Engineer: The target is a baseplate J/gp47 family protein from Gammaproteobacteria, and the sequence may be one domain of it.

Target sequence: VPELLESDDSLRERARMAWEGLSTAGPGNSDIVRAGAADGGVGDGSAVSPSPAVVVVTVQAAQGNGSAPTDLLAIVDAYLNDADRRPVADRLTVQSAQVLEYRVDATLYLATIGPESEPILDAARARLTAYVHQRRRLGMEVSESAVHAALHVEGVRKVTLSNWSDIAATPAQAPYCTGITLTLGDE

Starting binder, a minibinder of 64 residues: GSILINIKEDEDDPDRVEMSMLAEKIDKDGEEVEKELEASVPKKDRLMMLAEMLRIGMEFLNSN

Folding the sequences together gives this model.
């Protein structure tokens, strides 16, 4: 287990101090706080620092395919560049996640075909659905081997994927699965 | 280096979120080092916590 450099309590104290500074800055801060509390807010965030004085922040929206709309980006920008807060960097820019859309089109070959075929397909679909949902975050990988592992539930003998290329998202990118098609193979 | 911050709704309390940060870099000796943070905060504070986690993560990335 890697050593934690800062405890949860220390983080909460630092967050509380930053929040209190925003509150004591007067009524102007209420616009930022209210906008920040709106539905459809931030689902994920990342940052890359190309130099010590510069940071590029990427925002993935919690809703939709993860692309962050302009008004969400403005809210995050105002929070991070607020003059009443300790600056994150001399130059900070905020951008939307780039969405890497993909499909999973797979053929499943079962050990035996019979009345149990449908429950096996349902189990494979459920497990794959959970897997692709977990990978809807910045910087995530969706690899052929992981997709195979997800689909290889009890009763599955072999899986083949059609038109598959691994997804290797950068911190500025997030995978988004647009569809799953599972077909029962005949041999 | 990089910083990834995940925000997940609390299953038991719809007014709270679970947030985590993972900051990773290669130090001057070529070793991979990381810093992790986890926090449960009120949902209304998620942008403030995002900003603070980014500040902590950037301090880590710029250390050494």
């Amino acid at each position: 287990v890697p050593e934690l450099l800062e405890s949860d309590d220390s983080l909460r104290e630092r967050a509380r101090m930053a929040w209190e500074g925003l509150s004591t800055a007067g009524p102007g801060n209420s616009d930022i706080v209210r906008a920040g509390a709106a539905d459809g807010g931030v689902g994920d965030g990342s940052a890359v620092s190309p130099s010590p004085a510069v940071v590029v922040v990427t925002v993935q929206a919690a809703q939709g395919n993860g692309s962050a709309p302009t008004d969400l980006l403005a809210i995050v920008d105002a929070y991070l560049n607020d003059a009443d807060r300790r600056p994150v960097a001399d130059r900070l820019t905020v951008q939307s996640a780039q969405v890497l859309e993909y499909r999973v089109d797979a053929t499943l070959y079962l050990a035996t075909i019979g009345p149990e075929s449908e429950p096996i397909l349902d189990a494979a679909r459920a497990r794959l659905t959970a897997y692709v949902h977990q990978r809807r975050r910045l910087g995530m990988e969706v690899s052929e081997s992981a997709v195979h592992a997800a689909l290889h539930v009890e009763g599955v003998r072999k899986v083949t994927l059609s038109n598959w290329s691994d997804i290797a998202a950068t911190p500025a990118q997030a995978p988004y699965c647009t569809g799953i098609t599972l077909t029962l193979g005949d041999e | 280096g990089s910083i990834l911050i995940n925000i997940k709704e609390d299953e038991d309390d719809p007014d709270r979120v679970e947030m985590s940060m993972l900051a990773e870099k290669i130090d001057k000796d070529g070793e991979e080092v990381e810093k992790e943070l986890e926090a449960s905060v009120p949902k209304k504070d998620r942008l403030m916590m995002l900003a603070e986690m980014l500040r902590i993560g950037m301090e880590f990335l710029n250390s050494n």

Analyst: Structures and binding outcomes alike are computational estimates drawn from predicted interfaces; none has been measured.

Engineer: The first substitution is E52D, on the binder's helix. Glu52 forms a salt bridge with the target's Arg14, and Asp keeps the charge on a side chain one carbon shorter. Is predicted binding to the target preserved?

Analyst: Yes, essentially preserved in the prediction, so the working design stays as it is. The pose shifts, and Asp52 now rests against the target's Leu11 with no salt bridge to Arg14. Elsewhere, the binder's Lys35 loses its contact with target Leu5. The shorter acid probably reaches Arg14 less easily, yet the model shows no clear cost from losing that pairing.

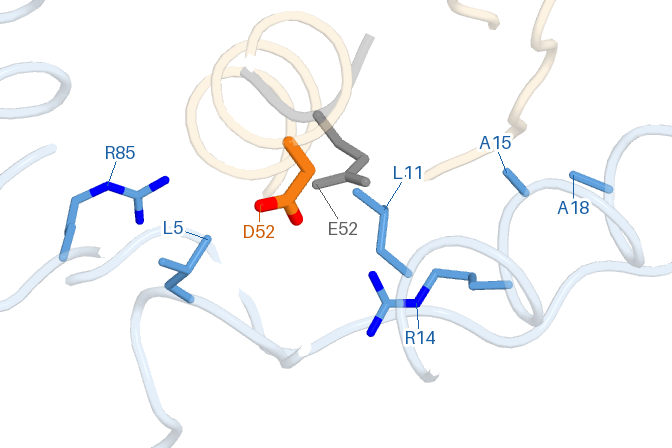
Close-up of E52D, with the old side chain in gray, the new one in orange and target residues, including Leu11 and Arg14, in blue. Throughout, dashed lines are the polar contacts of just the one model drawn; only those that persist from model to model count as bonds in the text.

Engineer: Next is L4I, in the binder's first strand. Leu4 only grazes Gly45, Ser46 and Leu138 of the target. Ile is just as greasy but branches closer to the backbone. What is the predicted binding consequence?

Analyst: None. L4I is not carried forward. Ile4 does settle against target Leu138 and Pro171, and two backbone hydrogen bonds appear elsewhere, from the binder's Ile7 to Gly43 and from its Met48 to Tyr79. Against that, Lys35 loses Leu5 and Arg55 loses Arg86. Swapping one mid-sized hydrophobic residue for another may simply change too little, with gains and losses roughly offsetting.

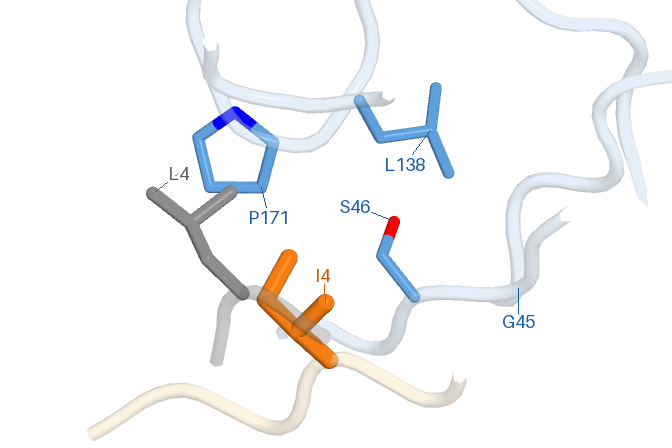
Close-up of L4I with the target's Gly45, Ser46, Leu138 and Pro171.

Engineer: Now L50F, on the helix. Leu50 has no steady contact with the target, and Phe offers a larger, flat aromatic ring. Is binding enhanced?

Analyst: Yes, enhanced in the prediction, by a plain margin. The working design now carries L50F. Phe50 lies against target Gly45 and Val57, where Leu50 had no lasting partner. The likely reason is size: the ring can cover hydrophobic surface that the smaller side chain leaves open.

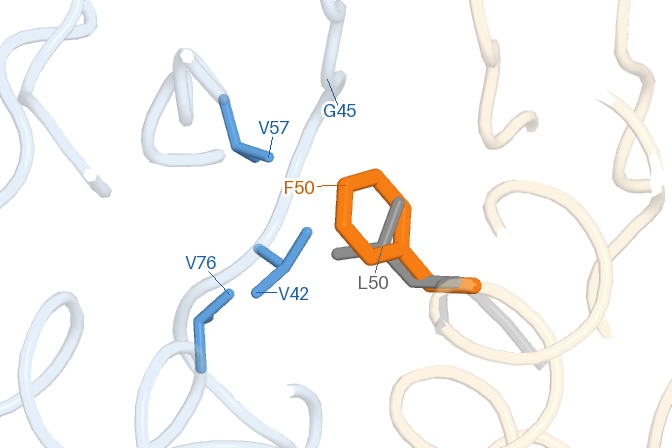
Close-up of L50F with the target's Val42, Gly45, Val57 and Val76.

Engineer: On that new background, take L47Y, near the start of the helix. Leu47 packs against target Tyr79. Tyr is bulkier and brings a hydroxyl group. Is binding preserved?

Analyst: No, it's predicted to be reduced, so Leu47 stays. The surprise is that Tyr47 touches more of the target than Leu47 did: Gly36, Gly41, Val42, Leu72, Ile75 and Tyr79. The binder's Phe50 also gains Val76, Leu54 gains Val57, and the Arg55 side chain gains a hydrogen bond to the backbone of Tyr79. The only listed loss is a hydrogen bond from Ile7's backbone to Asp44. The contacts don't explain the decline; perhaps the extra bulk fits at a price that they don't show.

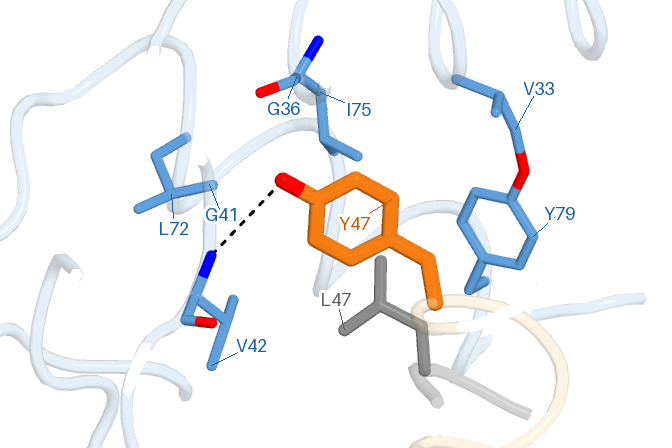
Close-up of L47Y with target residues that include Val42, Leu72, Ile75 and Tyr79.

Engineer: Back to the first strand for I5N. Ile5 pairs with the target's Gly45 through backbone hydrogen bonds, as neighboring strands in a sheet do. Asn replaces a greasy side chain with a polar one. A verdict on the predicted consequence?

Analyst: Decline, and a large one. The working design keeps Ile5. With Asn5, the prediction no longer settles on a dependable placement against the target, so there are no new contacts worth reading. Backbone pairing doesn't use the side chain directly, but a polar residue here may suit the strand or its surroundings poorly.

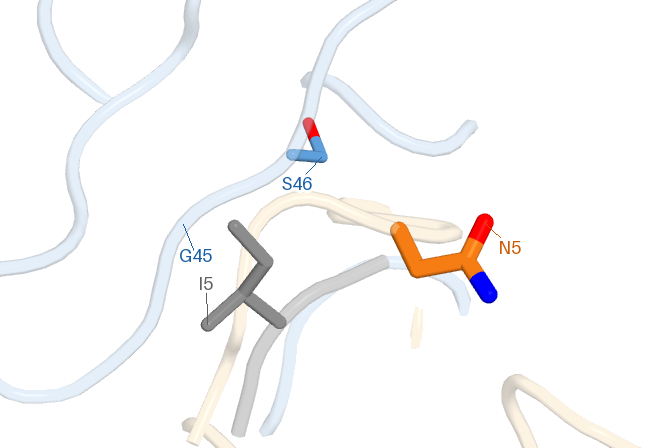
Close-up of I5N, the variant laid onto the earlier design's pose, with the target's Gly45 and Ser46.

Engineer: Return to position 47 with L47P. Leu47 still packs on Tyr79 in the working design. Proline is smaller and usually disfavored inside helices, though more acceptable in a helix's first turn. Is binding enhanced?

Analyst: No, essentially unaltered in the prediction, and Leu47 is kept. The pose shifts, and Pro47 merely brushes target Val42. Around it, the binder's Met48 picks up Ala15, while Phe50 trades Val57 for Val42 and Asp44. Being near the helix's start may help proline pass here, and those neighboring contacts may make up for the loss of Tyr79.

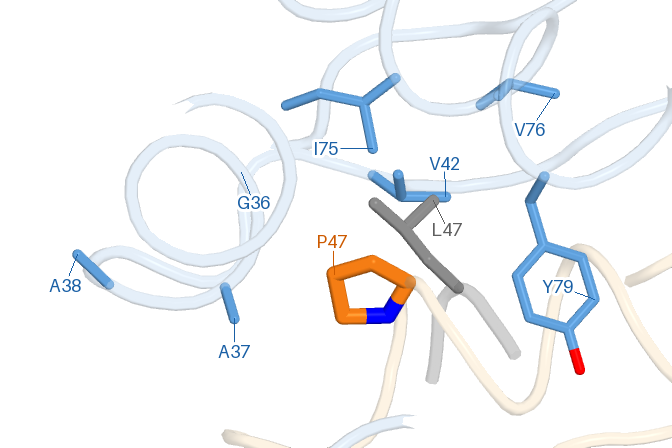
Close-up of L47P with target residues that include Val42, Ile75 and Tyr79.

Engineer: What about D45E, in the loop just before the helix? Asp45 has no steady target contact. Glu has the same charge and one more carbon. Is predicted binding preserved?

Analyst: Yes, essentially preserved, and the working design doesn't change. Glu45 finds no steady partner on the target either. The pose moves somewhat, and Phe50 gains contact with target Val42. A like-for-like charge at a position that doesn't engage the target would be expected to matter little.

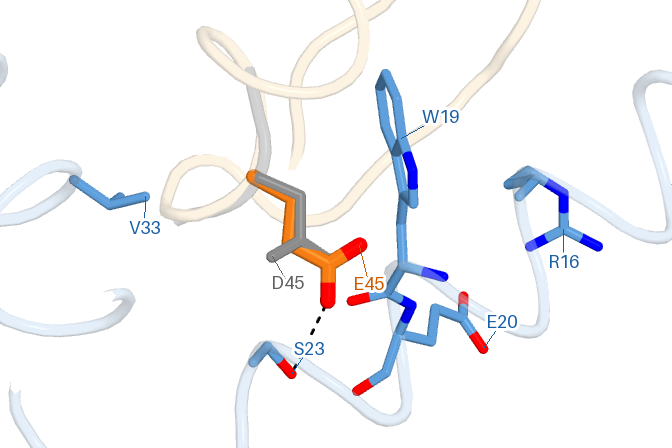
Close-up of D45E, the old binder laid onto the new pose, with target residues that include Arg16, Trp19 and Glu20.

Engineer: Position 5 again, this time I5K. The residue being replaced is the same Ile5, paired backbone to backbone with Gly45. Lys is long, flexible and positively charged. Describe the predicted consequence.

Analyst: Decline, again a large one, and Ile5 remains. As with Asn5, the model finds no trustworthy way to seat the binder on the target. Two quite different polar side chains fail here in the prediction, which suggests that the position wants a hydrophobic residue.

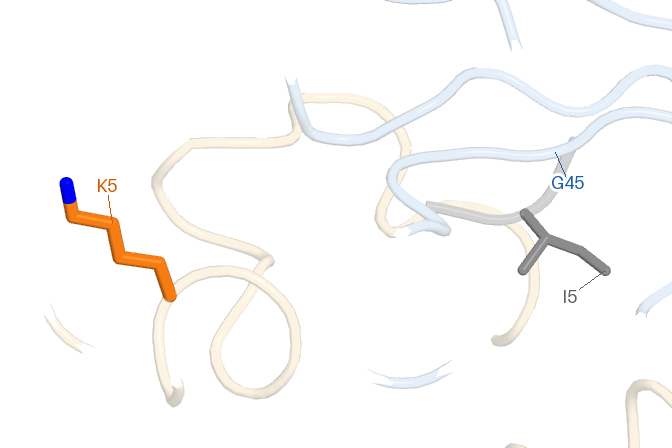
Close-up of I5K, the variant laid onto the earlier design's pose, with the target's Gly45.

Engineer: Now a trimming substitution on the helix, M49A. In the working design, Met49 makes no steady contact with the target. Ala removes nearly all of its side chain. Is binding enhanced?

Analyst: No, essentially unaltered in the prediction. Met49 is retained. Ala49 has no steady target contact either, while its neighbors rearrange: Leu47 gains Ile75, Leu54 gains Val57, and Phe50 swaps Val57 for Val42. Since Met49 wasn't engaging the target, there was probably little to lose by shortening it.

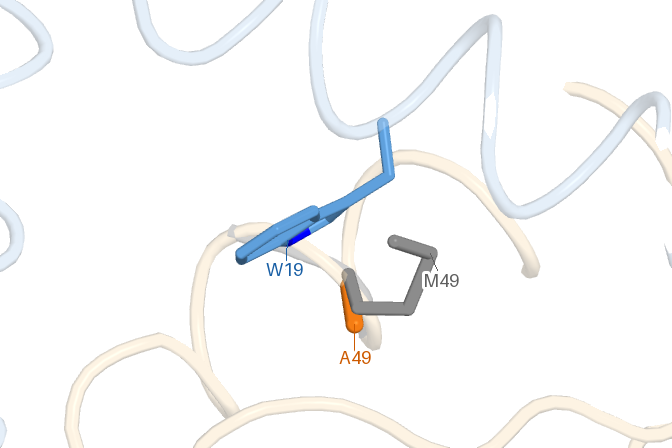
Close-up of M49A, the old binder laid onto the new pose, with the target's Trp19.

Engineer: Further along the helix is M58E. Met58 packs on the target's Val55. Glu is of similar length but negatively charged. Is predicted binding preserved?

Analyst: No, it's reduced, so Met58 stays. Glu58 still lies against Val55, and contacts even appear elsewhere: the binder's Leu4 with Leu138, Ile56 with Leu11, and a hydrogen bond from Arg46's side chain to the backbone of Ala37. The likely problem is the charge, which is poorly matched to a hydrophobic valine.

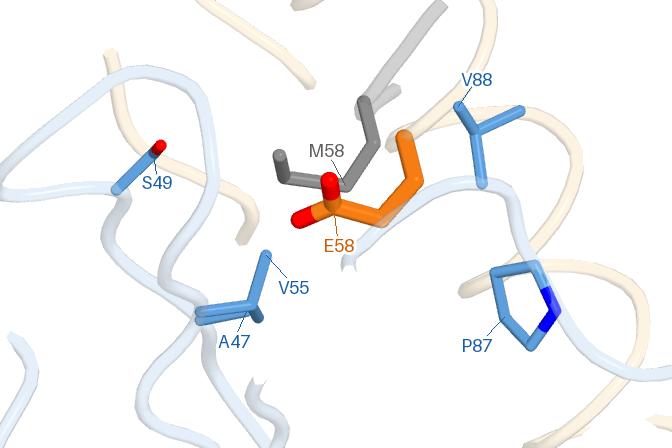
Close-up of M58E with target residues that include Ser49, Val55 and Val88.

Engineer: The same kind of change at another methionine, then: M48E. Met48 packs on target Tyr79. A verdict on the predicted consequence?

Analyst: None. The working design keeps Met48. Unlike Glu58, Glu48 has a polar partner: it forms a hydrogen bond with Tyr79 while lying against Ala18, Trp19 and Tyr79. The binder's Ile56 also gains Leu11. That hydrogen bond may offset the cost of placing a charge here.

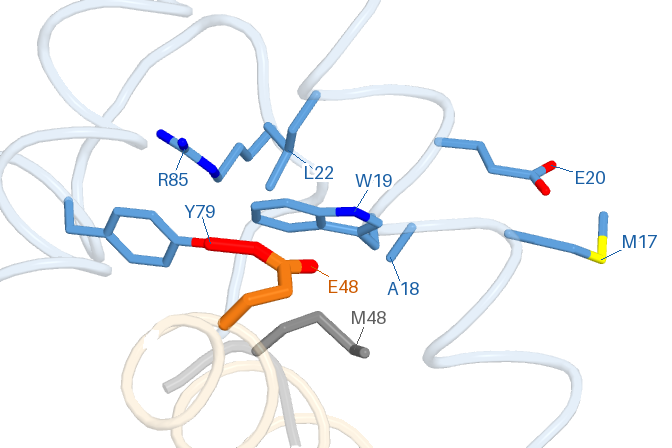
Close-up of M48E with target residues that include Ala18, Trp19 and Tyr79.

Engineer: K44R is next, in the loop ahead of the helix. Lys44 only skims the target's Asp39. Arg keeps the positive charge in a broader group. Is binding enhanced?

Analyst: No, essentially unaltered in the prediction, and Lys44 is kept. Arg44 makes only passing contact with target Gly36 and Ala37. Leu54 gains Val57, Arg55's side chain gains a hydrogen bond to the backbone of Tyr79, and Phe50 exchanges Val57 for Val42. With the charge unchanged and little contact before or after, a small effect is unsurprising.

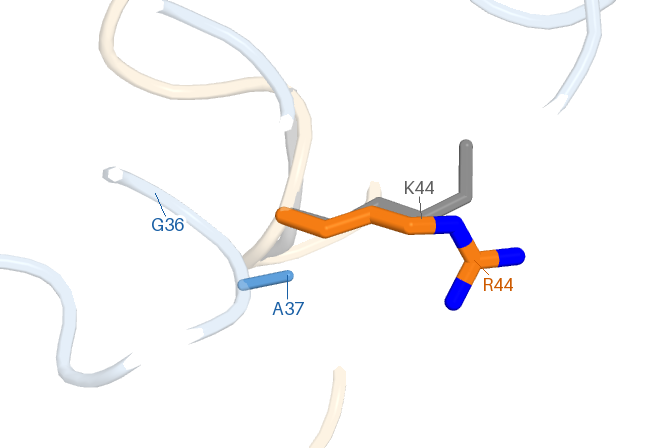
Close-up of K44R, the old binder laid onto the new pose, with the target's Gly36 and Ala37.

Engineer: Position 4 comes up again as L4F. Leu4 still just grazes Gly45, Ser46 and Leu138. Phe adds an aromatic ring. Is predicted binding preserved?

Analyst: Preserved and improved, by a plain margin. The working design now carries L50F + L4F. Phe4 packs on target Ser46, Leu138, Gly139 and Pro171. The binder's Arg46 gains Gly40, Leu47 gains Gly36, and Phe50 gives up Val57 for Val42. Ile4 also reached Leu138 and Pro171 without improving the prediction, so the ring's greater size is the likelier source of the benefit.

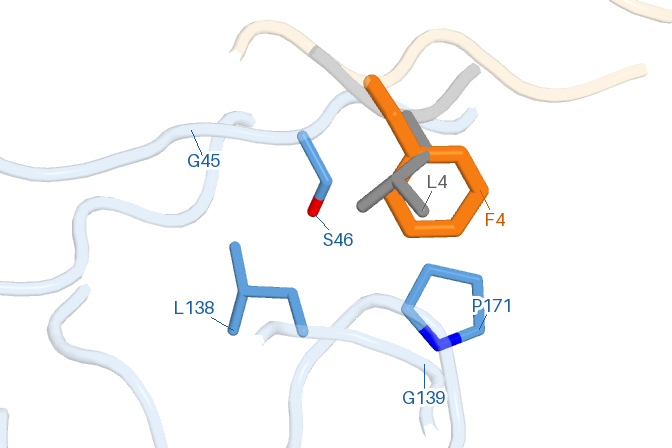
Close-up of L4F with the target's Gly45, Ser46, Leu138, Gly139 and Pro171.

Engineer: From that design, try F4T. Phe4 now touches Ser46, Leu138, Gly139 and Pro171. Thr is small and partly polar, though at home in strands. A verdict on the predicted consequence?

Analyst: Decline, and a large one. Phe4 stays. Thr4 just skirts Gly45 and Ser46, having lost Leu138, Gly139 and Pro171. The damage extends along the strand: the binder's Asn6 loses its hydrogen bond and packing with Asp44, and Ile7 loses its backbone pairing with Gly43. Met58's new contact with Ser49 doesn't compensate. Thr is probably too small to cover the surface that Phe4 held.

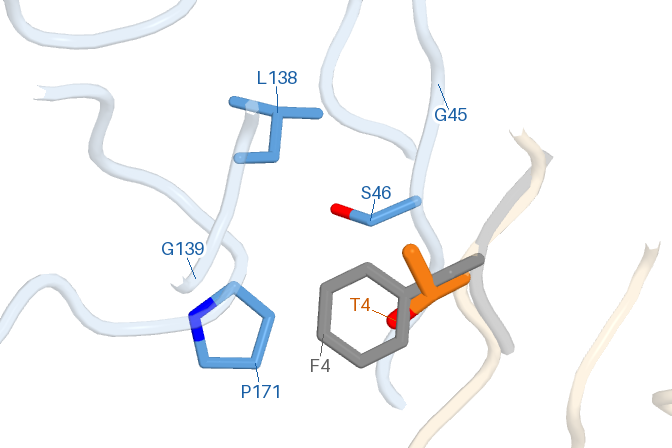
Close-up of F4T with the target's Gly45, Ser46, Leu138, Gly139 and Pro171.

Engineer: Back on the helix, consider A51M. Ala51 already packs on target Tyr79 with its single methyl group. Met is much longer, flexible and hydrophobic. Is binding enhanced?

Analyst: Yes, enhanced in the prediction, by a plain margin. The working design now carries L50F + L4F + A51M. Met51 keeps Tyr79 and adds Ile75 and Val76. Other contacts are exchanged. Gly1 pairs backbone to backbone with Ser49, Leu37 gains Glu6, and Ser40's backbone bonds to Arg12; Phe4 loses Gly139, Ile7 loses its pairing with Gly43, and Leu47 loses Tyr79. The longer side chain's added hydrophobic contact is the likeliest reason for the gain.

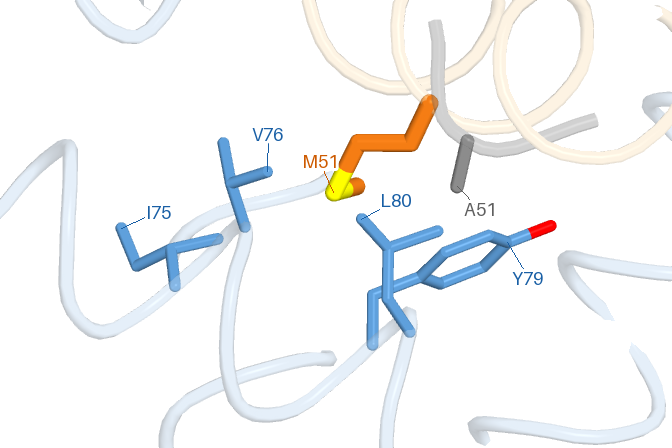
Close-up of A51M with the target's Ile75, Val76, Tyr79 and Leu80.

Engineer: Then I3K, in the first strand. Ile3 pairs with target Ala47 through backbone hydrogen bonds and also packs on it. Lys brings length and a positive charge. Is predicted binding preserved?

Analyst: No, it's greatly reduced, and Ile3 stays. The model can't place this variant on the target with any assurance, so no replacement contacts can be described. A charged side chain is probably a poor substitute for one that packs on alanine.

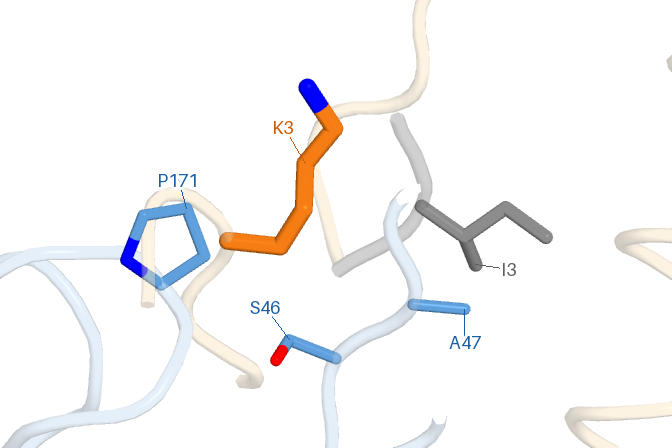
Close-up of I3K, the variant laid onto the earlier design's pose, with the target's Ser46, Ala47 and Pro171.

Engineer: Which design stands as the overall best?

Analyst: The one carrying L4F + L50F + A51M. It is predicted to be far better than the start, and its modelled interface is confident, though whether it really binds is unknown.

Final design: GSIFINIKEDEDDPDRVEMSMLAEKIDKDGEEVEKELEASVPKKDRLMMFMEMLRIGMEFLNSN

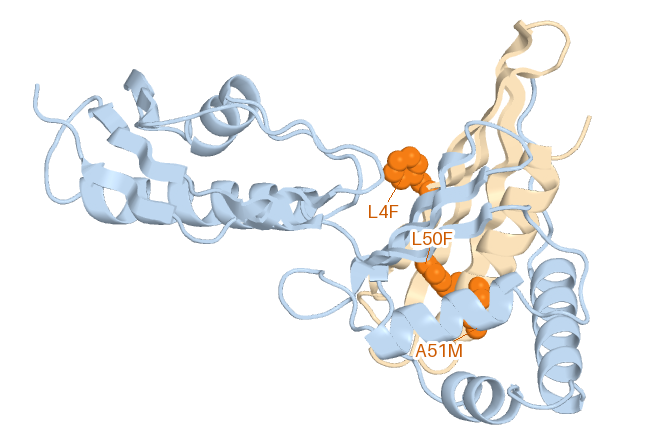
The whole final complex, with the target in pale blue, the binder in pale orange and the side chains that differ from the start as orange spheres.

Engineer: So what does this target want from a binder?

Analyst: The predictions favor two elements working together. The first is a strand that pairs with the target's own strand around Gly45 to Ser49. Ile3 and Ile5 are best left hydrophobic: Lys at position 3, and Asn or Lys at position 5, all bring large predicted losses. Between them, position 4 favors a large aromatic. Phe beats Leu, Ile is no better than Leu, and replacing Phe with Thr is very costly.

The second is a helix with a hydrophobic face. Phe at position 50 and Met at position 51 are each favored over the smaller residues they replaced, covering surface that includes Val42, Gly45 and Val59 for the first, and Ile75, Val76 and Tyr79 for the second. Each rests on a single comparison. Position 58 should stay hydrophobic near Val55, Leu80 and Val88, since Glu is predicted to weaken binding there.

Other positions are more forgiving. Glu52 tolerates Asp, Met48 tolerates Glu, Met49 tolerates Ala, and conservative changes at 44 and 45 do little. Those substitutions were tried before the last improvements, so their effects could differ now. Position 47 accepts Pro but not Tyr, a warning against adding bulk there, even when it brings more contacts.

That is the broader lesson: a longer list of contacts doesn't guarantee a better prediction. What is favored is hydrophobic size where the target offers matching surface, an undisturbed pairing strand, and no charge set against a greasy patch without a polar partner.